The target is a HIRAN domain-containing protein from Bacillales.

Target sequence: MGSSGYGAFGNYKQEGNEDLCFNEIKDVALEDVSRQEYLQNKGRLPVLMEEVCVMDSLHNKRIAVKSVHENLLIGYLPTTYSYLLSCMKKGIRYFGQVNYSTESPIPIVKVTLNAED

Starting binder sequence: SREARRLMREAERLLDELERILRRQGIGTRYVDRRKEILEQLRRRFREGGDVDDIIRRLRRNISITKSAFDNLARWMERRRRRRQ

Predicted starting complex, target first:
Amino acid sequence: MGSSGYGAFGNYKQEGNEDLCFNEIKDVALEDVSRQEYLQNKGRLPVLMEEVCVMDSLHNKRIAVKSVHENLLIGYLPTTYSYLLSCMKKGIRYFGQVNYSTESPIPIVKVTLNAED
Amino acid sequence: SREARRLMREAERLLDELERILRRQGIGTRYVDRRKEILEQLRRRFREGGDVDDIIRRLRRNISITKSAFDNLARWMERRRRRRQ
């Protein structure tokens, strides 16, 4: 195995790593929405199809999502998306929109995000 | 190439239809405006003799993203209709 080199790591082009950064982040519920700037300042949640993006730097040690137009933090991505940190260090940025937004019985905002080419 | 031009037309049709539906529903269209800007950048690169294979790949990605947004909106409209009954 290690001596083959053939088809192994020597010839592997790391296509999977770059593909992971470009996977669609679909229908993801943001965390801590009720405590963040958007709800606190606007008195309402972002609306369906409102354009969002991942913020350039960590906020509270978390990957944060903001409204592009309002420039207000909406909430955080679940920690399962921590792999995006390495993608963003390469200069990849993430944009998308609100898929779902409800205030009752509790605030829920779901977004879909894609890497910007 | 014929494929790149076909994809540009398909992308435009999808974005125009998404925009039409959003306006009918009273939903803002800024997201569509962004997708159209991306499409226009790809059209410009094509006219300027850019890498056709890369342009086709990016066009297919733009179309896929737009279709995903379309499907989500359709599900939202269906849920809203049922709730009103």
């Amino acid at each position: 195995m290690g001596s083959s080199g053939y088809g192994a790591f020597g010839n592997y082009k790391q296509e999977g790593n770059e593909d992971l950064c470009f996977n669609e982040i679909k229908d993801v519920a943001l965390e801590d929405v009720s405590r963040q700037e958007y709800l606190q300042n606007k008195g309402r949640l972002p609306v369906l199809m409102e354009e969002v993006c991942v913020m350039d730097s960590l906020h509270n040690k978390r990957i944060a999502v903001k409204s592009v137009h309002e420039n207000l933090l909406i909430g955080y991505l679940p920690t399962t998306y921590s792999y995006l940190l390495s993608c963003m260090k390469k200069g990849i940025r993430y944009f998308g929109q609100v898929n779902y937004s409800t205030e009752s019985p509790i605030p829920i905002v779901k977004v879909t995000l894609n890497a910007e080419d | 190439s014929r494929e790149a031009r076909r994809l540009m037309r398909e992308a435009e049709r999808l974005l125009d239809e998404l925009e039409r539906i959003l306006r009918r529903q009273g939903i803002g269209t800024r997201y569509v405006d962004r997708r159209k800007e991306i499409l226009e950048q790809l059209r410009r690169r094509f006219r300027e003799g850019g890498d056709v294979d890369d342009i086709i790949r990016r066009l297919r990605r733009n179309i896929s993203i737009t279709k995903s947004a379309f499907d989500n909106l359709a599900r939202w409209m269906e849920r809203r209709r049922r709730r009103r009954q």

All structures and outcomes described here are computational predictions, and none has been measured in an experiment.

## Step 1: R34L+R79H

The starting binder is the first parent sequence. Its R34, in helix 2, lies against target E51 and F95 and forms salt bridges with target E51 and E116, while its R79, in helix 3, grazes target Y100. The double substitution comes out far behind in the prediction. Neither new residue keeps a stable contact. Leucine cannot pair with carboxylates, so the lost salt bridges are the likelier cause, although the two substitutions are not separated.

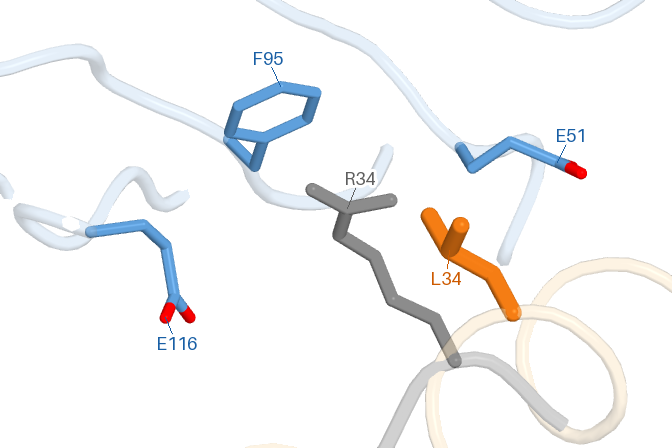
R34L is shown with target E51, F95 and E116, with the old side chain in gray, the new one in orange and target residues in blue. Only one of the repeated predictions is pictured each time, with dashes for its possible hydrogen bonds; the description keeps to bonds found in a majority of the models.

## Step 2: Y31F+D71E

Binder Y31, in helix 2, rests on target M49, G96 and Q97, and D71, in helix 3, has no lasting partner. Computed binding is essentially unchanged, and the parent sequence stays. F31 retains target M49 and Q97 but not G96, and E71 just reaches target K26. The ring at position 31 probably matters more than its hydroxyl.

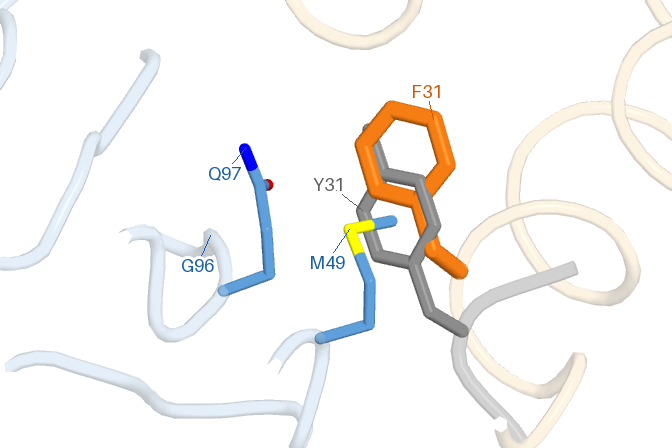
Y31F is shown with target M49, G96 and Q97.

## Step 3: R61K+R75Y

In binder helix 3, R61 leans on target F22 and hydrogen-bonds to the backbone of target F22 and A115. R75 sits near the like-charged target K26. This variant is a poorer predicted binder. K61 keeps only the A115 bond, Y75 finds no partner, and the hydrogen bonds from binder S68 to target E24 and binder N72 to target N99 disappear. Lysine may be unable to replace arginine's flat, multi-donor head, but either substitution could be responsible.

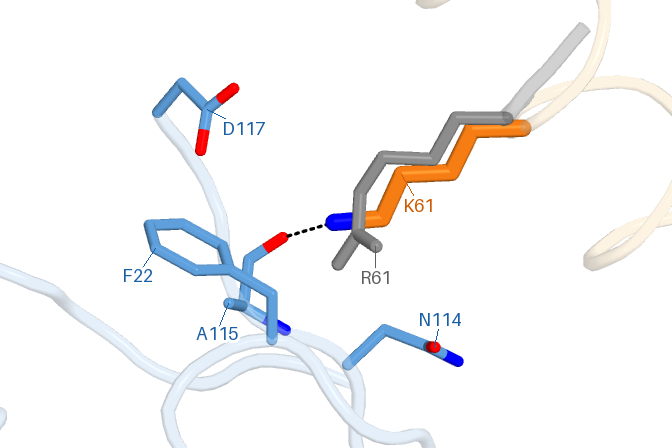
R61K is shown with target F22, N114, A115 and D117.

## Step 4: S68D

Binder S68, in helix 3, hydrogen-bonds to target E24. With aspartate here, computed binding goes down. D68 gains a salt bridge with target K26, and binder R75 no longer lies close to that lysine, but the new carboxylate sits beside E24. Trading a hydrogen bond for repulsion appears to cost more than the salt bridge returns.

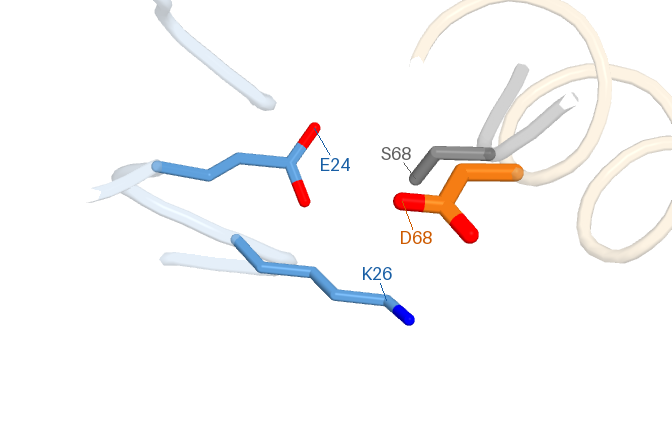
S68D is shown with target E24 and K26.

## Step 5: S64R

Binder S64, in helix 3, makes no consistent contact with the target. The arginine variant is level with the parent sequence in the prediction and is not kept. R64 brushes target F22, E24 and N114, while binder R61 loses its bond to the target A115 backbone. The small gain and loss may cancel.

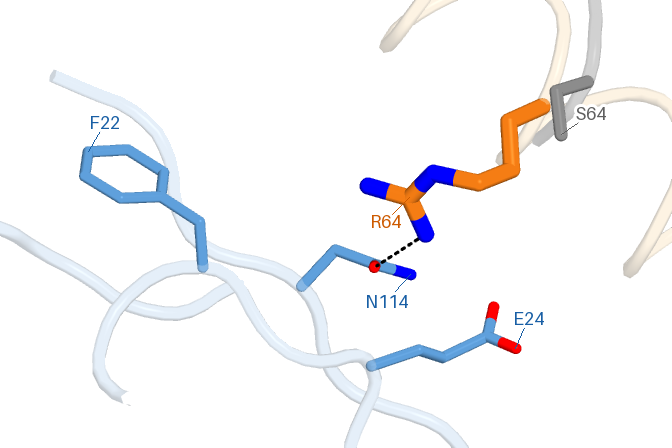
S64R is shown with target F22, E24 and N114.

## Step 6: R79K

Binder R79 has only a glancing contact with target Y100. Lysine leaves computed binding about where it was, and the parent sequence stands. K79 does not engage the target, which suggests that the Y100 contact is worth little.

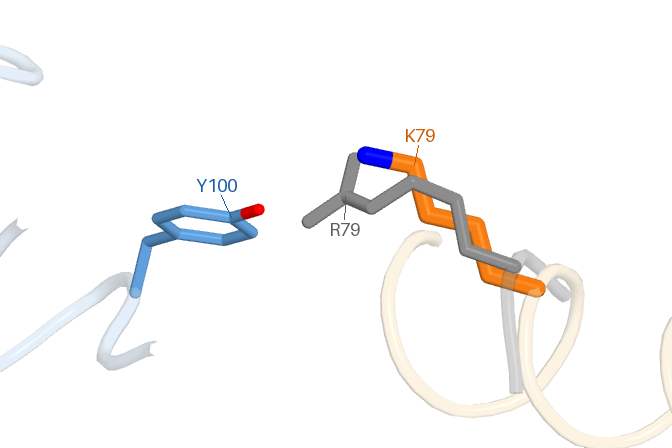
R79K is shown with target Y100.

## Step 7: I27D

Binder I27, in the loop between helices 1 and 2, nestles against target L48 and M49. The aspartate variant is inferior by the score. D27 of the binder holds neither contact, probably because a short, charged side chain is poorly suited to this hydrophobic patch.

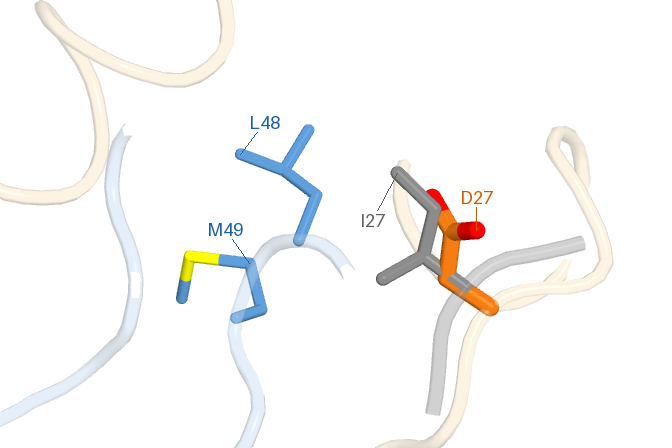
I27D is shown with target L48 and M49.

## Step 8: R30Q+I65T

Binder R30, in helix 2, lies along target H69 and hydrogen-bonds to it, and I65, in helix 3, rests on target N114. The pair comes out behind in the prediction. Q30 only skims target E51 and H69, T65 still meets N114, and binder R61 loses its bond to the target A115 backbone. Glutamine may be too short to hold H69, though a cost from the smaller threonine cannot be excluded.

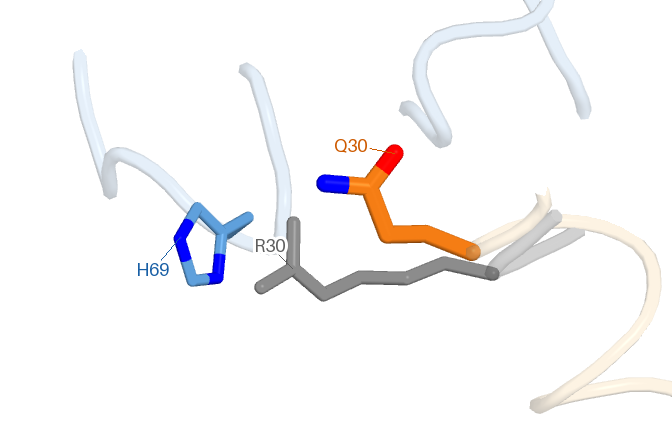
R30Q is shown with target H69.

## Step 9: R35L

Binder R35, in helix 2, has no persistent target contact. Leucine gives a better predicted binder, and this variant becomes the parent sequence. L35 settles against target F95, binder Y31 now reaches the same ring, and binder R58 gains a hydrogen bond to the target D117 backbone. The likely benefit is that a nonpolar side chain helps bury the aromatic surface of F95, which the charged arginine left unused.

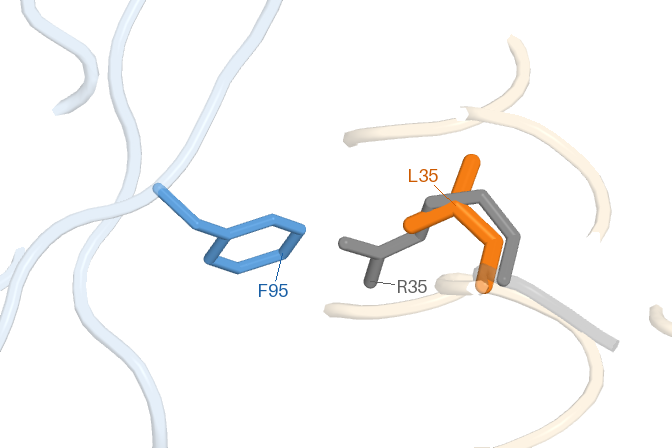
R35L is shown with target F95.

## Step 10: L35M+L73T

Binder L35 contacts target F95, and L73, in helix 3, lightly meets target L48. Computed binding goes down sharply. M35 still lies against F95, T73 grazes target M49, and binder Y31 gains a hydrogen bond to target Q97. These contacts do not explain so large a drop. Methionine's flexibility or threonine's lower helix propensity could contribute.

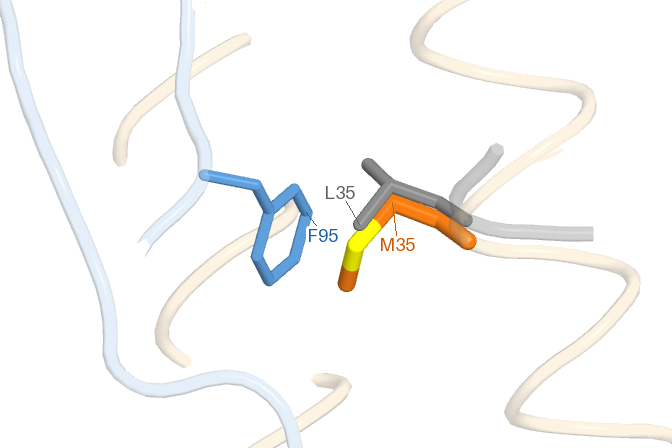
L35M is shown with target F95.

## Step 11: T29S

Binder T29, in the loop before helix 2, forms no regular contact with the target. The prediction does not distinguish the serine variant from the parent sequence, which is retained. S29 is likewise unengaged, so the missing methyl group appears unimportant.

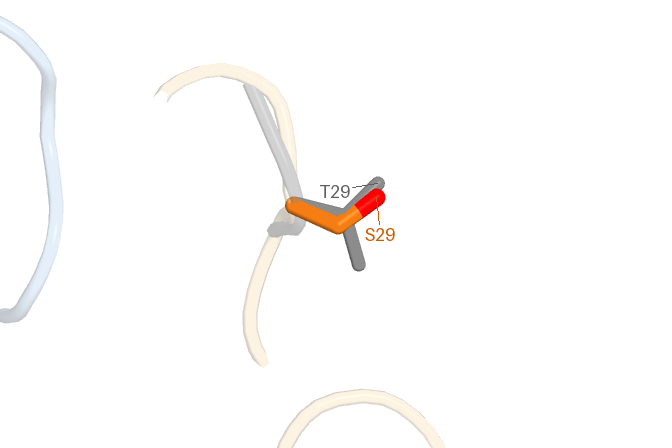
T29S is shown with no target residue close enough to be drawn.

## Step 12: R79P

Binder R79 again starts from its marginal contact with target Y100. The proline variant is comparable by the score and is not adopted. P79 has no stable partner. Proline usually disrupts a helix, but it may be tolerated here because it comes late in helix 3, beyond the main contacts.

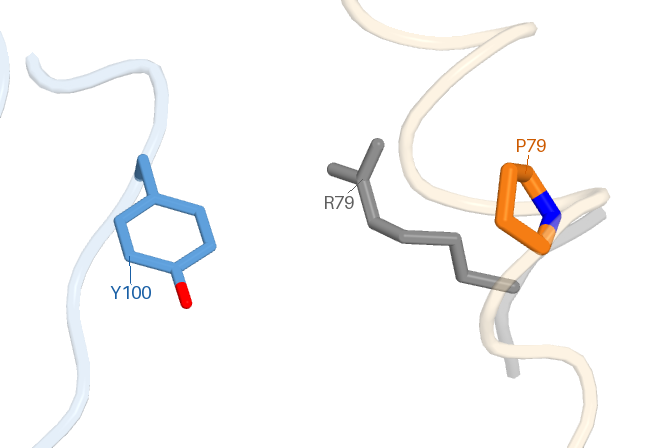
R79P is shown with target Y100.

## Step 13: R30Q+I38F

Binder R30 holds target H69 through a hydrogen bond and side-chain contact, and I38, in helix 2, sits against target F95. The result is a poorer predicted binder that docks in a different pose. Q30 now meets target Y100, and F38 has no lasting contact. Losing the H69 bond, crowding F95 with a larger ring, or both could unsettle the original arrangement.

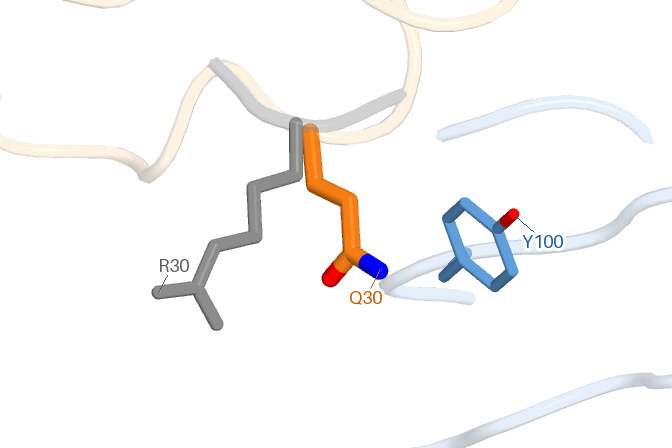
R30Q is shown with target Y100, with the old binder laid onto the new pose.

## Step 14: R30H+R34M

In the parent sequence, R30 bonds to target H69, while R34 contacts target F95 and pairs with target E51 and E116. The variant falls behind in the prediction, and its pose also shifts. H30 lies against target Y100, and M34 is left without a partner. Together these polar links probably keep helix 2 in register, although their separate contributions are unresolved.

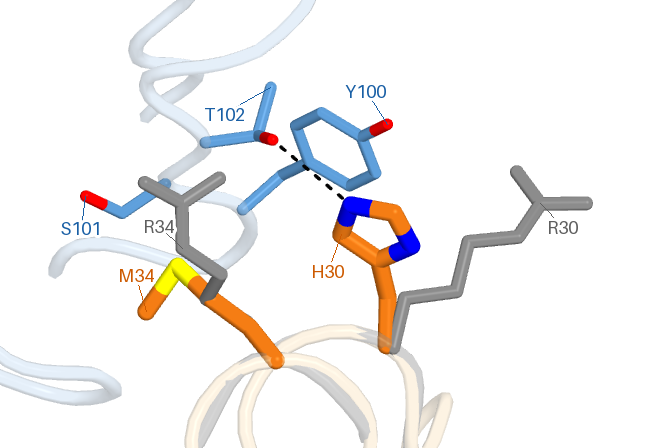
R34M and R30H are shown with target Y100, S101 and T102, with the old binder laid onto the new pose.

## Step 15: R34H+S64R

Binder R34 bridges target E51 and E116 beside target F95, whereas S64 is unengaged. Computed binding goes up, and both substitutions enter the parent sequence. H34 hydrogen-bonds to both glutamates and stays against E51 and F95, and R64 hydrogen-bonds to target N114. Binder R61 gains contact with target F22 but loses its bond to the A115 backbone. The salt bridge from binder R57 and the backbone bond from binder R58, both to target D117, are also lost.

A compact imidazole may satisfy the glutamates with less flexibility to give up than arginine. S64R alone makes little difference in step 5, which hints at a role for H34, but that test uses an earlier parent sequence and the two may act together.

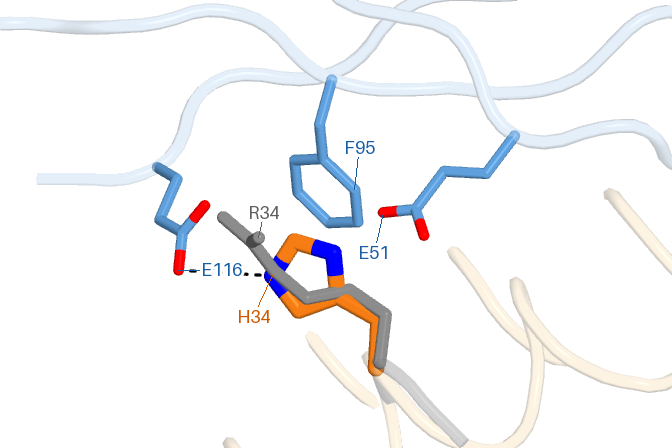
R34H is shown with target E51, F95 and E116.

## Step 16: Q41R

Binder Q41, in helix 2, does not reliably reach the target. With arginine, computed binding hardly moves, so the parent sequence is kept. R41 forms a salt bridge with target E116, and binder H34 gains further contact with that residue. However, the hydrogen bonds from binder R64 to target N114 and binder N72 to target N99 are lost, plausibly offsetting the gain.

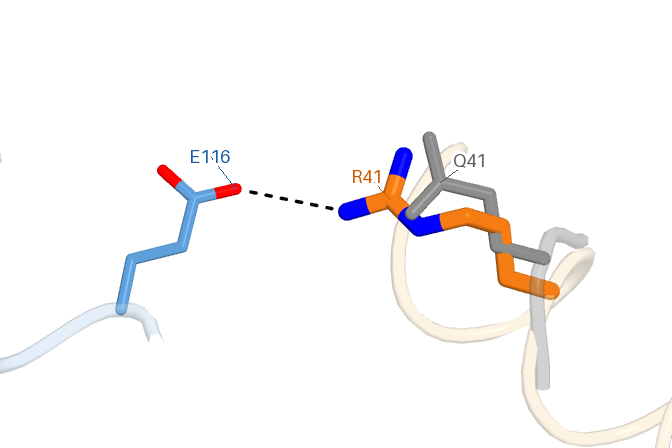
Q41R is shown with target E116.

## Step 17: H34Y

Binder H34 hydrogen-bonds to target E51 and E116 and fits against E51 and F95. The tyrosine variant is far inferior by the score. Its placement on the target is too uncertain for contacts to be assigned. The larger ring, with its single hydroxyl, probably cannot fit this site and serve both glutamates.

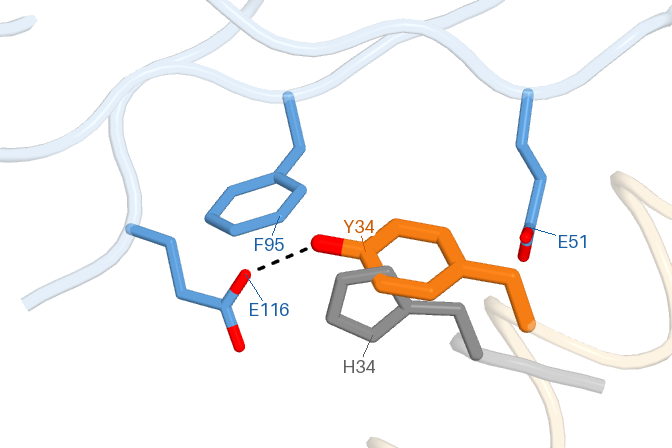
H34Y is shown with target E51, F95 and E116.

## The final design and what the target favors

The best design, from step 15, carries R34H+R35L+S64R. It comes out far ahead of the starting binder in the prediction, and its interface is modelled with confidence.

Final binder sequence: SREARRLMREAERLLDELERILRRQGIGTRYVDHLKEILEQLRRRFREGGDVDDIIRRLRRNIRITKSAFDNLARWMERRRRRRQ

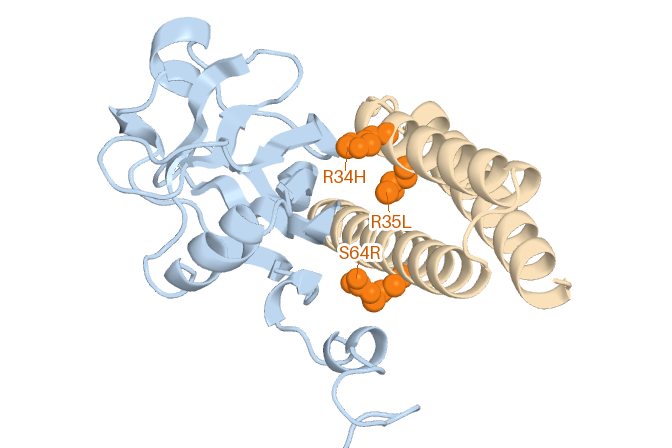
The whole final complex is shown with the target in pale blue, the binder in pale orange and the side chains that differ from the start as orange spheres.

The predictions favor nonpolar cover for two target patches. Target F95 is met by binder Y31, H34, L35 and I38, with leucine at 35 the one individually demonstrated predicted gain. Target L48 and M49 are covered by binder L22, I27, Y31 and W76. Position 27 favors a hydrophobic side chain, and position 31 appears to accept either tyrosine or phenylalanine.

Beside these patches, the predictions favor well-fitted hydrogen-bond donors. Binder position 34 does best with histidine or arginine facing target E51 and E116, and every variant with leucine, methionine or tyrosine there falls behind. So does every variant that replaces binder R30, the partner of target H69, though each carries a second substitution. Along helix 3, the favored design uses arginines at 58 and 61 for target D117, R61 also for F22, and R64 and I65 for N114. Neutral polar S68 and N72 serve target E24 and N99, and R75 pairs with target D27.

The predictions argue against aspartate at binder positions 27 and 68, against tyrosine at 34 and, less certainly, against phenylalanine at 38 or L35M together with L73T. Positions 29, 41, 71 and 79 appear to tolerate the substitutions in the level-scoring variants, and an added salt bridge brings no predicted benefit when existing hydrogen bonds are lost with it.